Nanobody design against a YhbY family RNA-binding protein

A loop histidine, set just before a proline and a run of aliphatic residues, is the most distinctive feature of this site on a YhbY family RNA-binding protein from Thiotrichaceae. The binder is a nanobody, numbered sequentially along the chain rather than by an antibody scheme. All structures and outcomes here are computed predictions, and none has been checked by experiment.

Target sequence: MELTIQQKKKLKAIAHGLHPVVIIGQQGIKETIHEEIDNALSYHQLLKVKIIGEKQERDKLSILIAKKHHSKIIQSIGSIVVFYRRNEDKNDILKNKLKS

Starting nanobody: QVQLQESGGGLVQAGGSLRLSCVASGRISDNTVMVWFRQAPGKERKFVAAITIISTRYAESVKGRFTISRDNAKNTVHLQMNSLKPEDTAVYYCHSEDTNTGPDYWGKGTQVTVSS

This is the structural model for those sequences.
């Protein structure tokens, strides 16, 4: 199910207040990093990931993360990529009120 | 525009300690990731440690020996380096990136040399 433009805008606004960041170094993505990503997405439904590396490598890793964790890329600025994954066991963050 | 200035590098014997500092000219916010990198001659720049407002992360090669910390009142990030090894010899660079807005910034680097 693709996100609408309005849904993406709302997720970007929610992400602005999100402080947790998973950091991925040059040695690729270890199992513990995958576990950290999965836990953060389950808990927050949004996650900022800083990917260290050149643009081509960062793009490859971001696609890999999106696929492996069944998540969608909401935003990519510099080395920071924001991922979204709905957790049906939690409140739908797309229904949260941000501001009037 | 943020400018970053590293200090505290130098020559130290193996087993010794150094404390690096990185002072930012602009505000380090709750959304800023501060990172230390290092680069040995002829090698690629490698991740050492990172700090956000709520967490830290270390490269495996430095875990237990290095500690990153931040002093937001002074716009400063520190890297305490203990139990230094000759393989820690490198130019250490400070790096800043805001997780919401964009451009990253790099310091000029500070040389750390660990002799046996």
């Amino acid at each position: 199910m693709e996100l609408t433009i309005q849904q993406k805008k709302k997720l970007k606004a929610i992400a602005h207040g999100l402080h947790p960041v998973v950091i991925i170094g040059q040695q690729g993505i270890k199992e513990t990093i995958h576990e950290e990503i999965d836990n953060a997405l389950s808990y927050h439904q949004l996650l900022k990931v800083k990917i260290i590396g050149e643009k081509q490598e960062r793009d490859k890793l971001s696609i890999l993360i999106a696929k492996k964790h069944h998540s969608k890329i909401i935003q990519s600025i510099g080395s920071i990529v924001v991922f979204y994954r709905r957790n049906e066991d939690k409140n739908d963050i797309l229904k949260n009120k941000l501001k009037s | 525009q943020v400018q970053l200035q590293e200090s505290g590098g130098g020559l130290v014997q193996a087993g010794g300690s150094l404390r690096l500092s990185c002072v930012a000219s602009g505000r380090i916010s709750d959304n800023t990731v501060m990172v230390w990198f290092r680069q040995a001659p002829g090698k690629e720049r490698k991740f050492v440690a990172a700090i956000t407002i709520i967490s830290t992360r270390y490269a495996e090669s430095v875990k237990g020996r290095f500690t990153i910390s931040r002093d937001n009142a002074k716009n400063t990030v520190h890297l305490q380096m203990n139990s230094l090894k000759p393989e820690d010899t490198a130019v250490y660079y400070c790096h800043s990136e805001d997780t919401n807005t964009g451009p990253d910034y790099w310091g000029k680097g500070t040389q750390v040399t660990v002799s046996s």

In the starting model, the histidine is target H19, met by binder D30 in CDR1 and I53 and I54 in CDR2. Other CDR2 residues lie along the target's V21–I23 stretch, while framework F37 and F47 cover target I52. In CDR3, E97, T99 and N100 engage target K48 and K50 and their neighbours. Each variant is made from, and compared with, the best design so far, called the incumbent. Edits always refer to the nanobody.

Variant 1. With I53V/D98H, predicted binding is reduced. The shorter valine still rests on target H19, but H98 gives up the aspartate's marginal contact with target I80, and binder T52 comes away from target V21. These small losses may add up, though neither edit can be singled out.

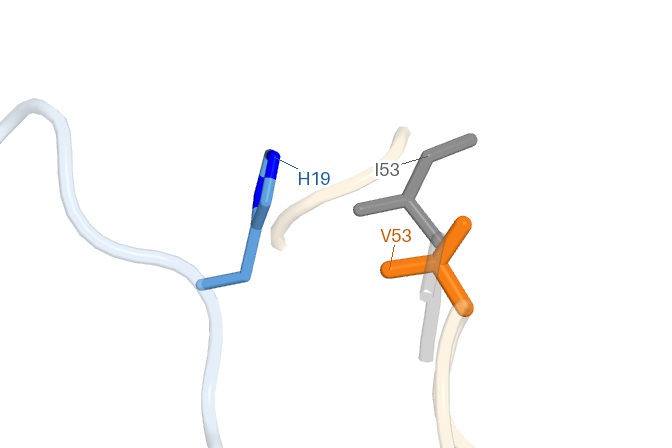
I53V beside target H19, with the old side chain in gray, the new one in orange and target residues in blue. Each close-up shows one of several predicted models, with close polar atoms joined by dashes; the text follows the consensus of the predictions, so the two can differ.

Variant 2. R57N/P103E is predicted to be tolerated. CDR2 position 57 loses its salt bridge to target E36, yet asparagine retains the packing and the backbone hydrogen bond at target I23. CDR3 position 103 has no lasting contact in either form. The salt bridge appears dispensable here, and the starting design stays.

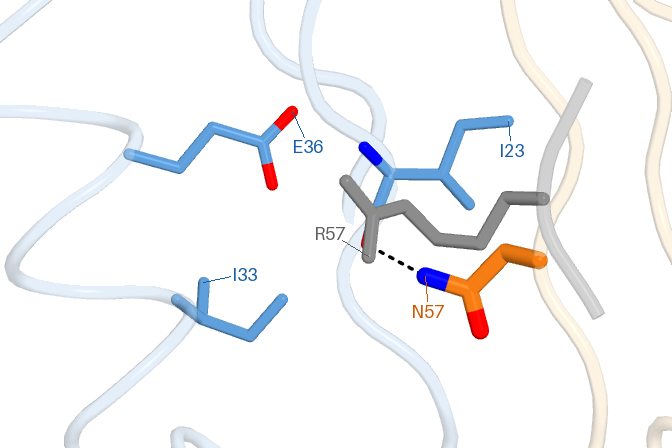
R57N with target I23, I33 and E36.

Variant 3. I54R/S55T leaves predicted binding essentially unchanged. Arginine abandons the isoleucine's packing on target H19 and P20, while threonine, like serine, only grazes target V21. The contacts do not explain why the lost packing costs so little.

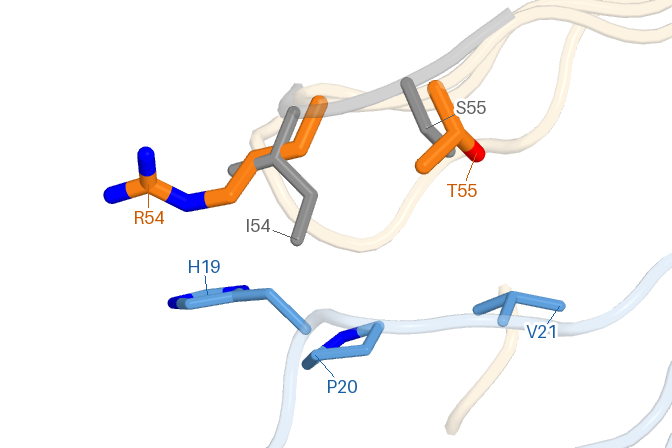
I54R and S55T near target H19, P20 and V21.

Variant 4. For D30G/I54W, computed binding holds about level. Glycine replaces the aspartate's packing on target H19 with a backbone hydrogen bond, and tryptophan covers target H19 and P20 as isoleucine does. This loop seems to have room for a large ring, but the pair offers no gain and is set aside.

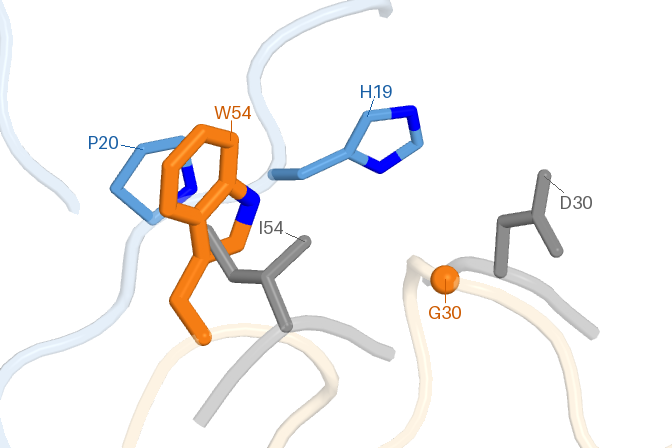
I54W and D30G at target H19 and P20.

Variant 5. I54R/R57N is predicted to be severely damaging. The nanobody can no longer be placed reliably, although each edit appears earlier in a tolerated pair. One possibility is that CDR2 can spare either the packing on target H19 and P20 or the salt bridge to target E36, but not both.

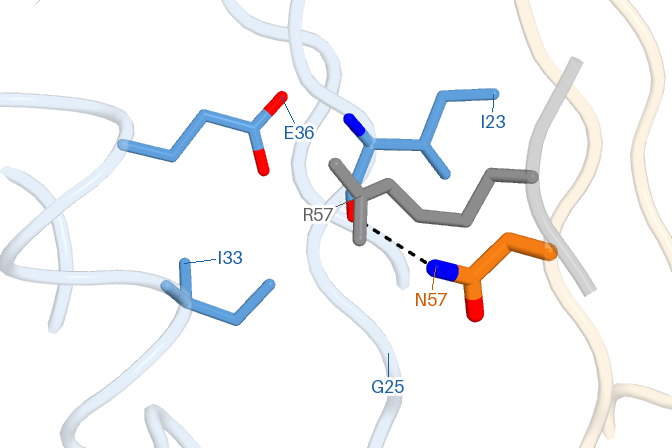
R57N with target I23, G25, I33 and E36.

Variant 6. With A50G/S55N, predicted binding is improved. Asparagine forms a hydrogen bond to the backbone of target V21, which serine only brushes, while glycine gives up most of the alanine's contact with target I23. An amide suits an available backbone group, and the missing methyl may let CDR2 settle differently, but the effects are not separated. Both edits are carried forward in the new incumbent.

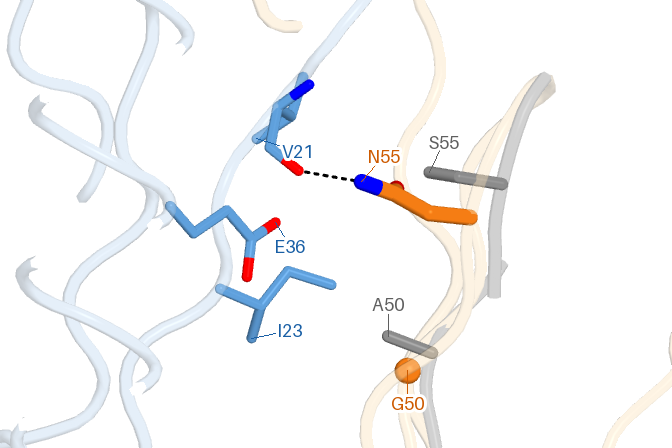
S55N and A50G with target V21, I23 and E36.

Variant 7. Computed binding goes down with N55V/R57N. Valine lies against target V21 and I23 but cannot make the asparagine's side-chain hydrogen bond. N57 holds target I23 while losing target I33 and E36. Despite some new contacts elsewhere, binder V33 and T52 leave target V21 and binder I54 leaves target P20. Nonpolar packing at 55 seems a poor substitute for the polar link.

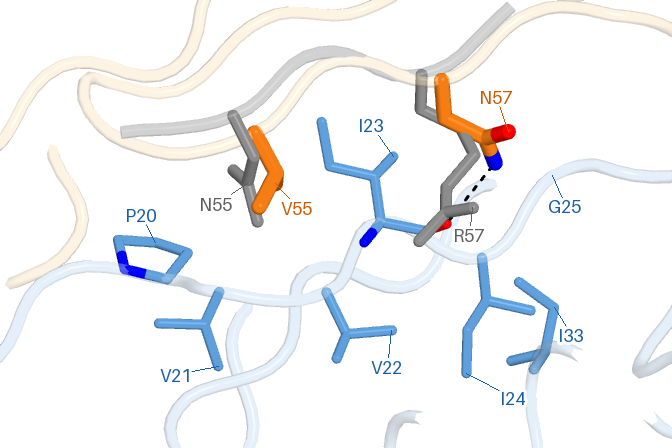
R57N and N55V along target P20 to G25, with I33 also drawn.

Variant 8. N55D/T99D sharply reduces predicted binding. No dependable bound arrangement emerges. In the incumbent, N55 bonds to the backbone of target V21, and T99 bonds to target K48 while packing on it and on target I80. Aspartate lacks both the amide's hydrogen donor and the threonine's methyl, so either edit could be responsible.

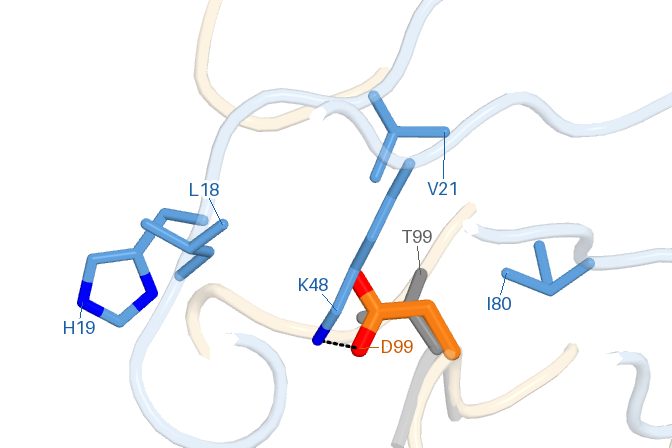
T99D among target L18, H19, V21, K48 and I80.

Variant 9. D30E/R57K is predicted to be strongly damaging. Glutamate adds a hydrogen bond to target H19. Lysine still touches target I23 but loses the arginine's bond to its backbone, along with the contacts to target I33 and E36. That backbone bond may matter more than positive charge, since N57 preserves it in the tolerated variant 2.

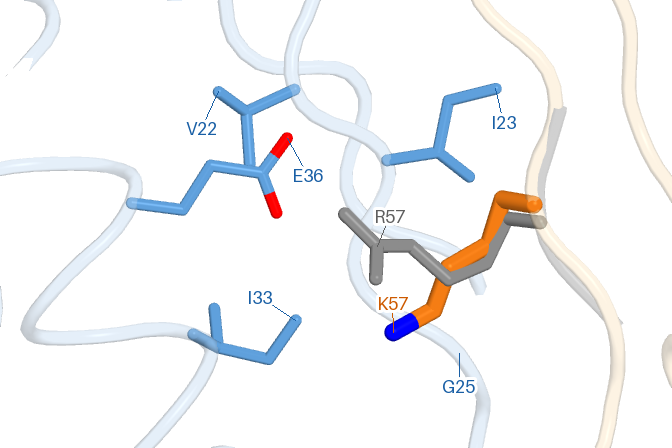
R57K with target V22, I23, G25, I33 and E36.

Variant 10. With T52N/E97P, computed binding goes down steeply. The position of the nanobody becomes uncertain. In the incumbent, T52 rests on target V21, and E97 forms a salt bridge to target K50, bonds to target S79 and packs on target I80. Proline offers neither charge nor side-chain hydrogen bonds and constrains the backbone, making it the likelier cause, though T52N may contribute.

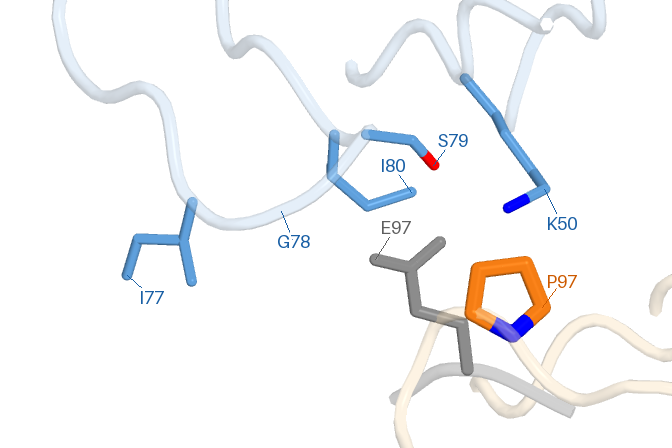
E97P, with the variant laid onto the earlier design's pose, near target K50 and I77 to I80.

Variant 11. D98E/T99D also greatly reduces predicted binding. Again the complex has no trustworthy model. D98 has only a glancing contact with target I80 to lose, so suspicion falls on T99D, shared with variant 8. Even beside target K48, a carboxylate may fit less well than threonine, whose methyl suits the neighbouring isoleucine.

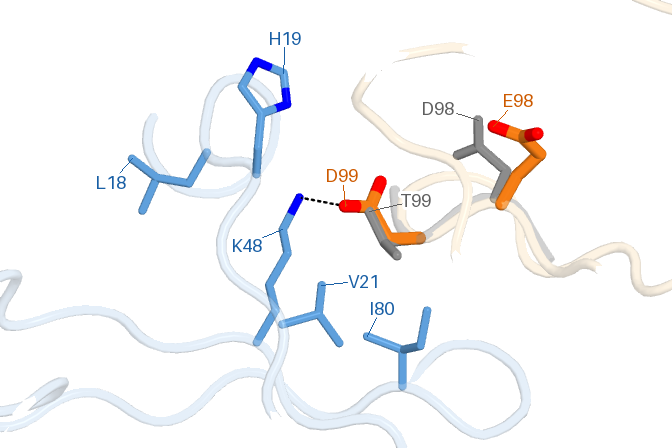
T99D and D98E with target L18, H19, V21, K48 and I80.

Variant 12. I53V/R57N is predicted to be advantageous. V53 stays on target H19. N57 gives up target I33 and E36 but now bonds to the backbone of both target V21 and I23, and packs on target V22 and I23. Binder D30 gains a backbone bond to target H19, N55 reaches target P20 and F47 reaches target G25, while V33 loses its contacts. Both edits have appeared in unsuccessful pairs, so the gain probably depends on their combination or on G50 and N55 being present. This variant becomes the incumbent.

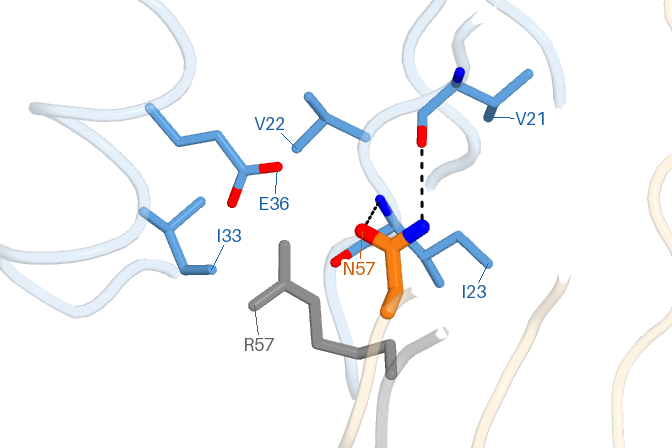
R57N beside target V21, V22, I23, I33 and E36.

Variant 13. N31D/N55Y brings a large drop in computed binding. D31 in CDR1 gains a hydrogen bond to target H19, but tyrosine leaves target P20 and V21 for target V22 and E36. Binder N57 also loses its bond to target V21, and N100 shifts its backbone bond from target H16 to G17. The bulky ring plausibly disrupts the backbone pairing that the asparagines share.

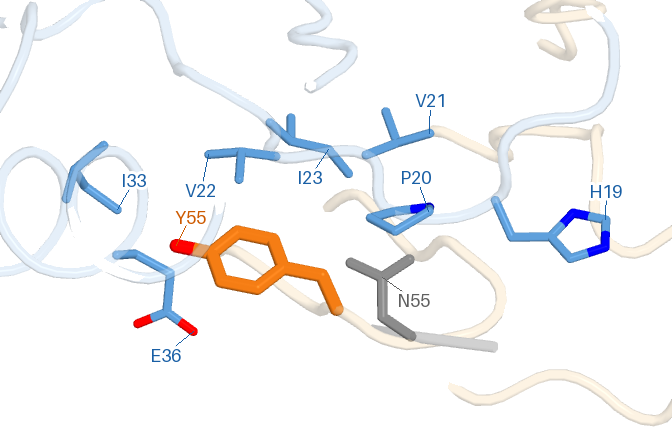
N55Y with target H19 to I23, I33 and E36.

Variant 14. Predicted binding is much reduced by I28L/G50A. The modelling finds no convincing placement. I28 in CDR1 has no persistent target contact, and G50 only skims target I23. Alanine fits at 50 in the starting design, so its methyl may be unwelcome only in the remodelled CDR2. Alternatively, leucine may disturb CDR1.

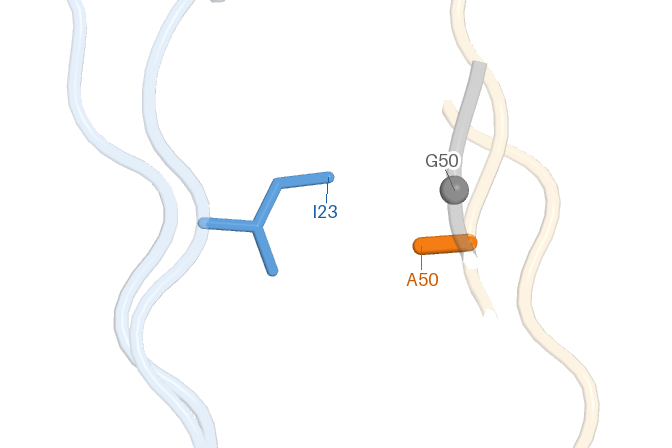
G50A next to target I23.

Variant 15. N31P/I54F is predicted to be highly damaging. Phenylalanine keeps the packing on target H19 and P20, proline stays at the fringe of target H19, and binder D30 loses its backbone bond there. These modest changes do not account for so large a drop. Since tryptophan is accepted at 54 in variant 4, distortion of CDR1 by proline is a reasonable guess.

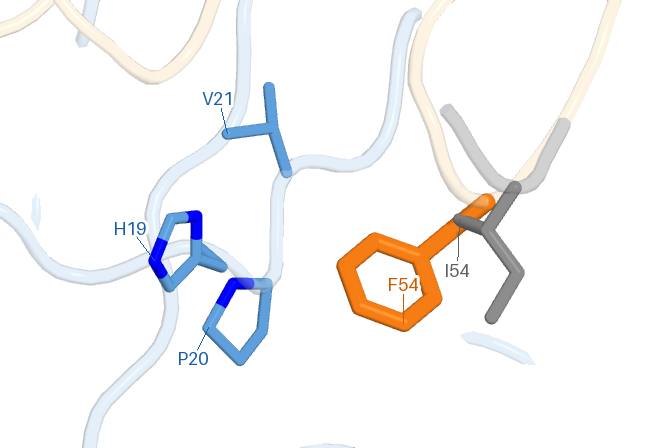
I54F at target H19, P20 and V21, with the old binder laid onto the new pose.

Variant 16. Computed binding falls a long way with V53A/N55Q. Alanine no longer reaches target H19, and binder D30 and I54 lose it too. The longer glutamine bonds to the backbone of target I23 instead of V21, and framework R45 loses its bond to target Q26. Side-chain length probably matters at one or both edited positions.

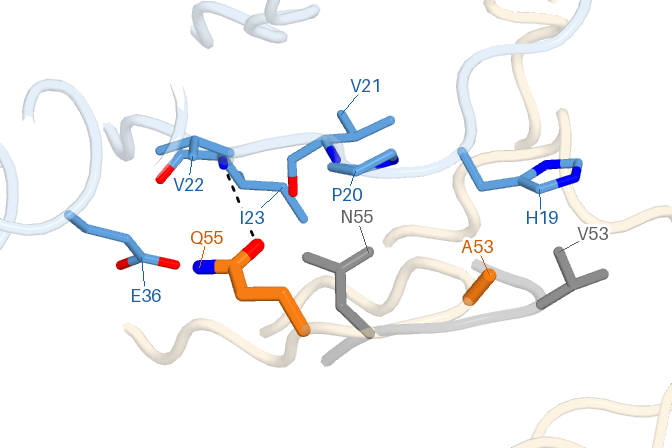
N55Q and V53A along target H19 to I23, with E36 also drawn.

Variant 17. With D30N/N100E, predicted binding is markedly reduced. Glutamate still packs on target H16 but loses the asparagine's hydrogen bonds to that residue's backbone and to target K48. N30 packs on target H19 without the former backbone bond, and several CDR2 and framework contacts lapse. An amide can both donate and accept hydrogen bonds, which may suit position 100 better than an acid.

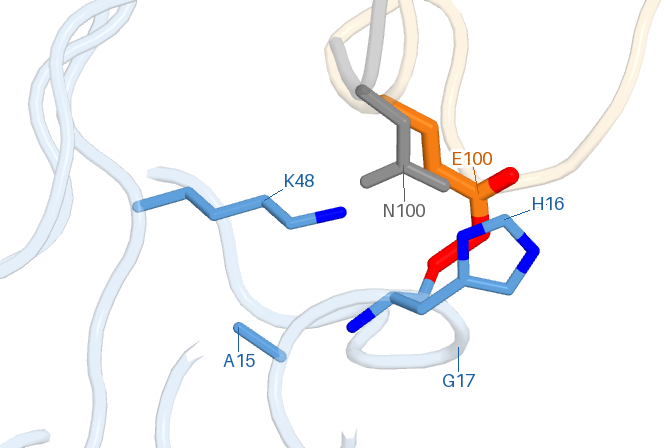
N100E with target A15, H16, G17 and K48.

The best design is variant 12, which carries A50G/I53V/S55N/R57N and is predicted to bind far better than the start, with a confidently modelled interface.

Final nanobody: QVQLQESGGGLVQAGGSLRLSCVASGRISDNTVMVWFRQAPGKERKFVAGITVINTNYAESVKGRFTISRDNAKNTVHLQMNSLKPEDTAVYYCHSEDTNTGPDYWGKGTQVTVSS

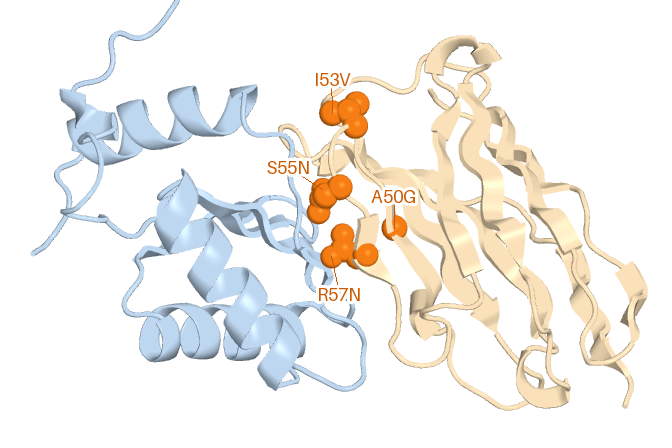
The final complex, with the target in pale blue, the binder in pale orange and side chains that differ from the start as orange spheres.

Because edits come in pairs, preferences at single positions remain inferences. Along target V21–I23, the predictions favor short amides that bond to the backbone, supplied by binder N55 and N57 with glycine at 50. A salt bridge to target E36 is not required. At target H19 and P20, they favor nonpolar cover from binder V53 and I54, with a backbone bond from D30.

Around target K48, K50, S79 and H16, the favored CDR3 keeps an acid at 97, threonine at 99 and an amide at 100, with binder H95 also bonding to target K50. Framework F37 and F47 provide aromatic packing on target I52, though neither is varied. The predictions argue against replacing the amide at 55, and against alanine at 53, lysine at 57, proline at 31 or 97, and acids at 99 or 100, even with target lysines nearby.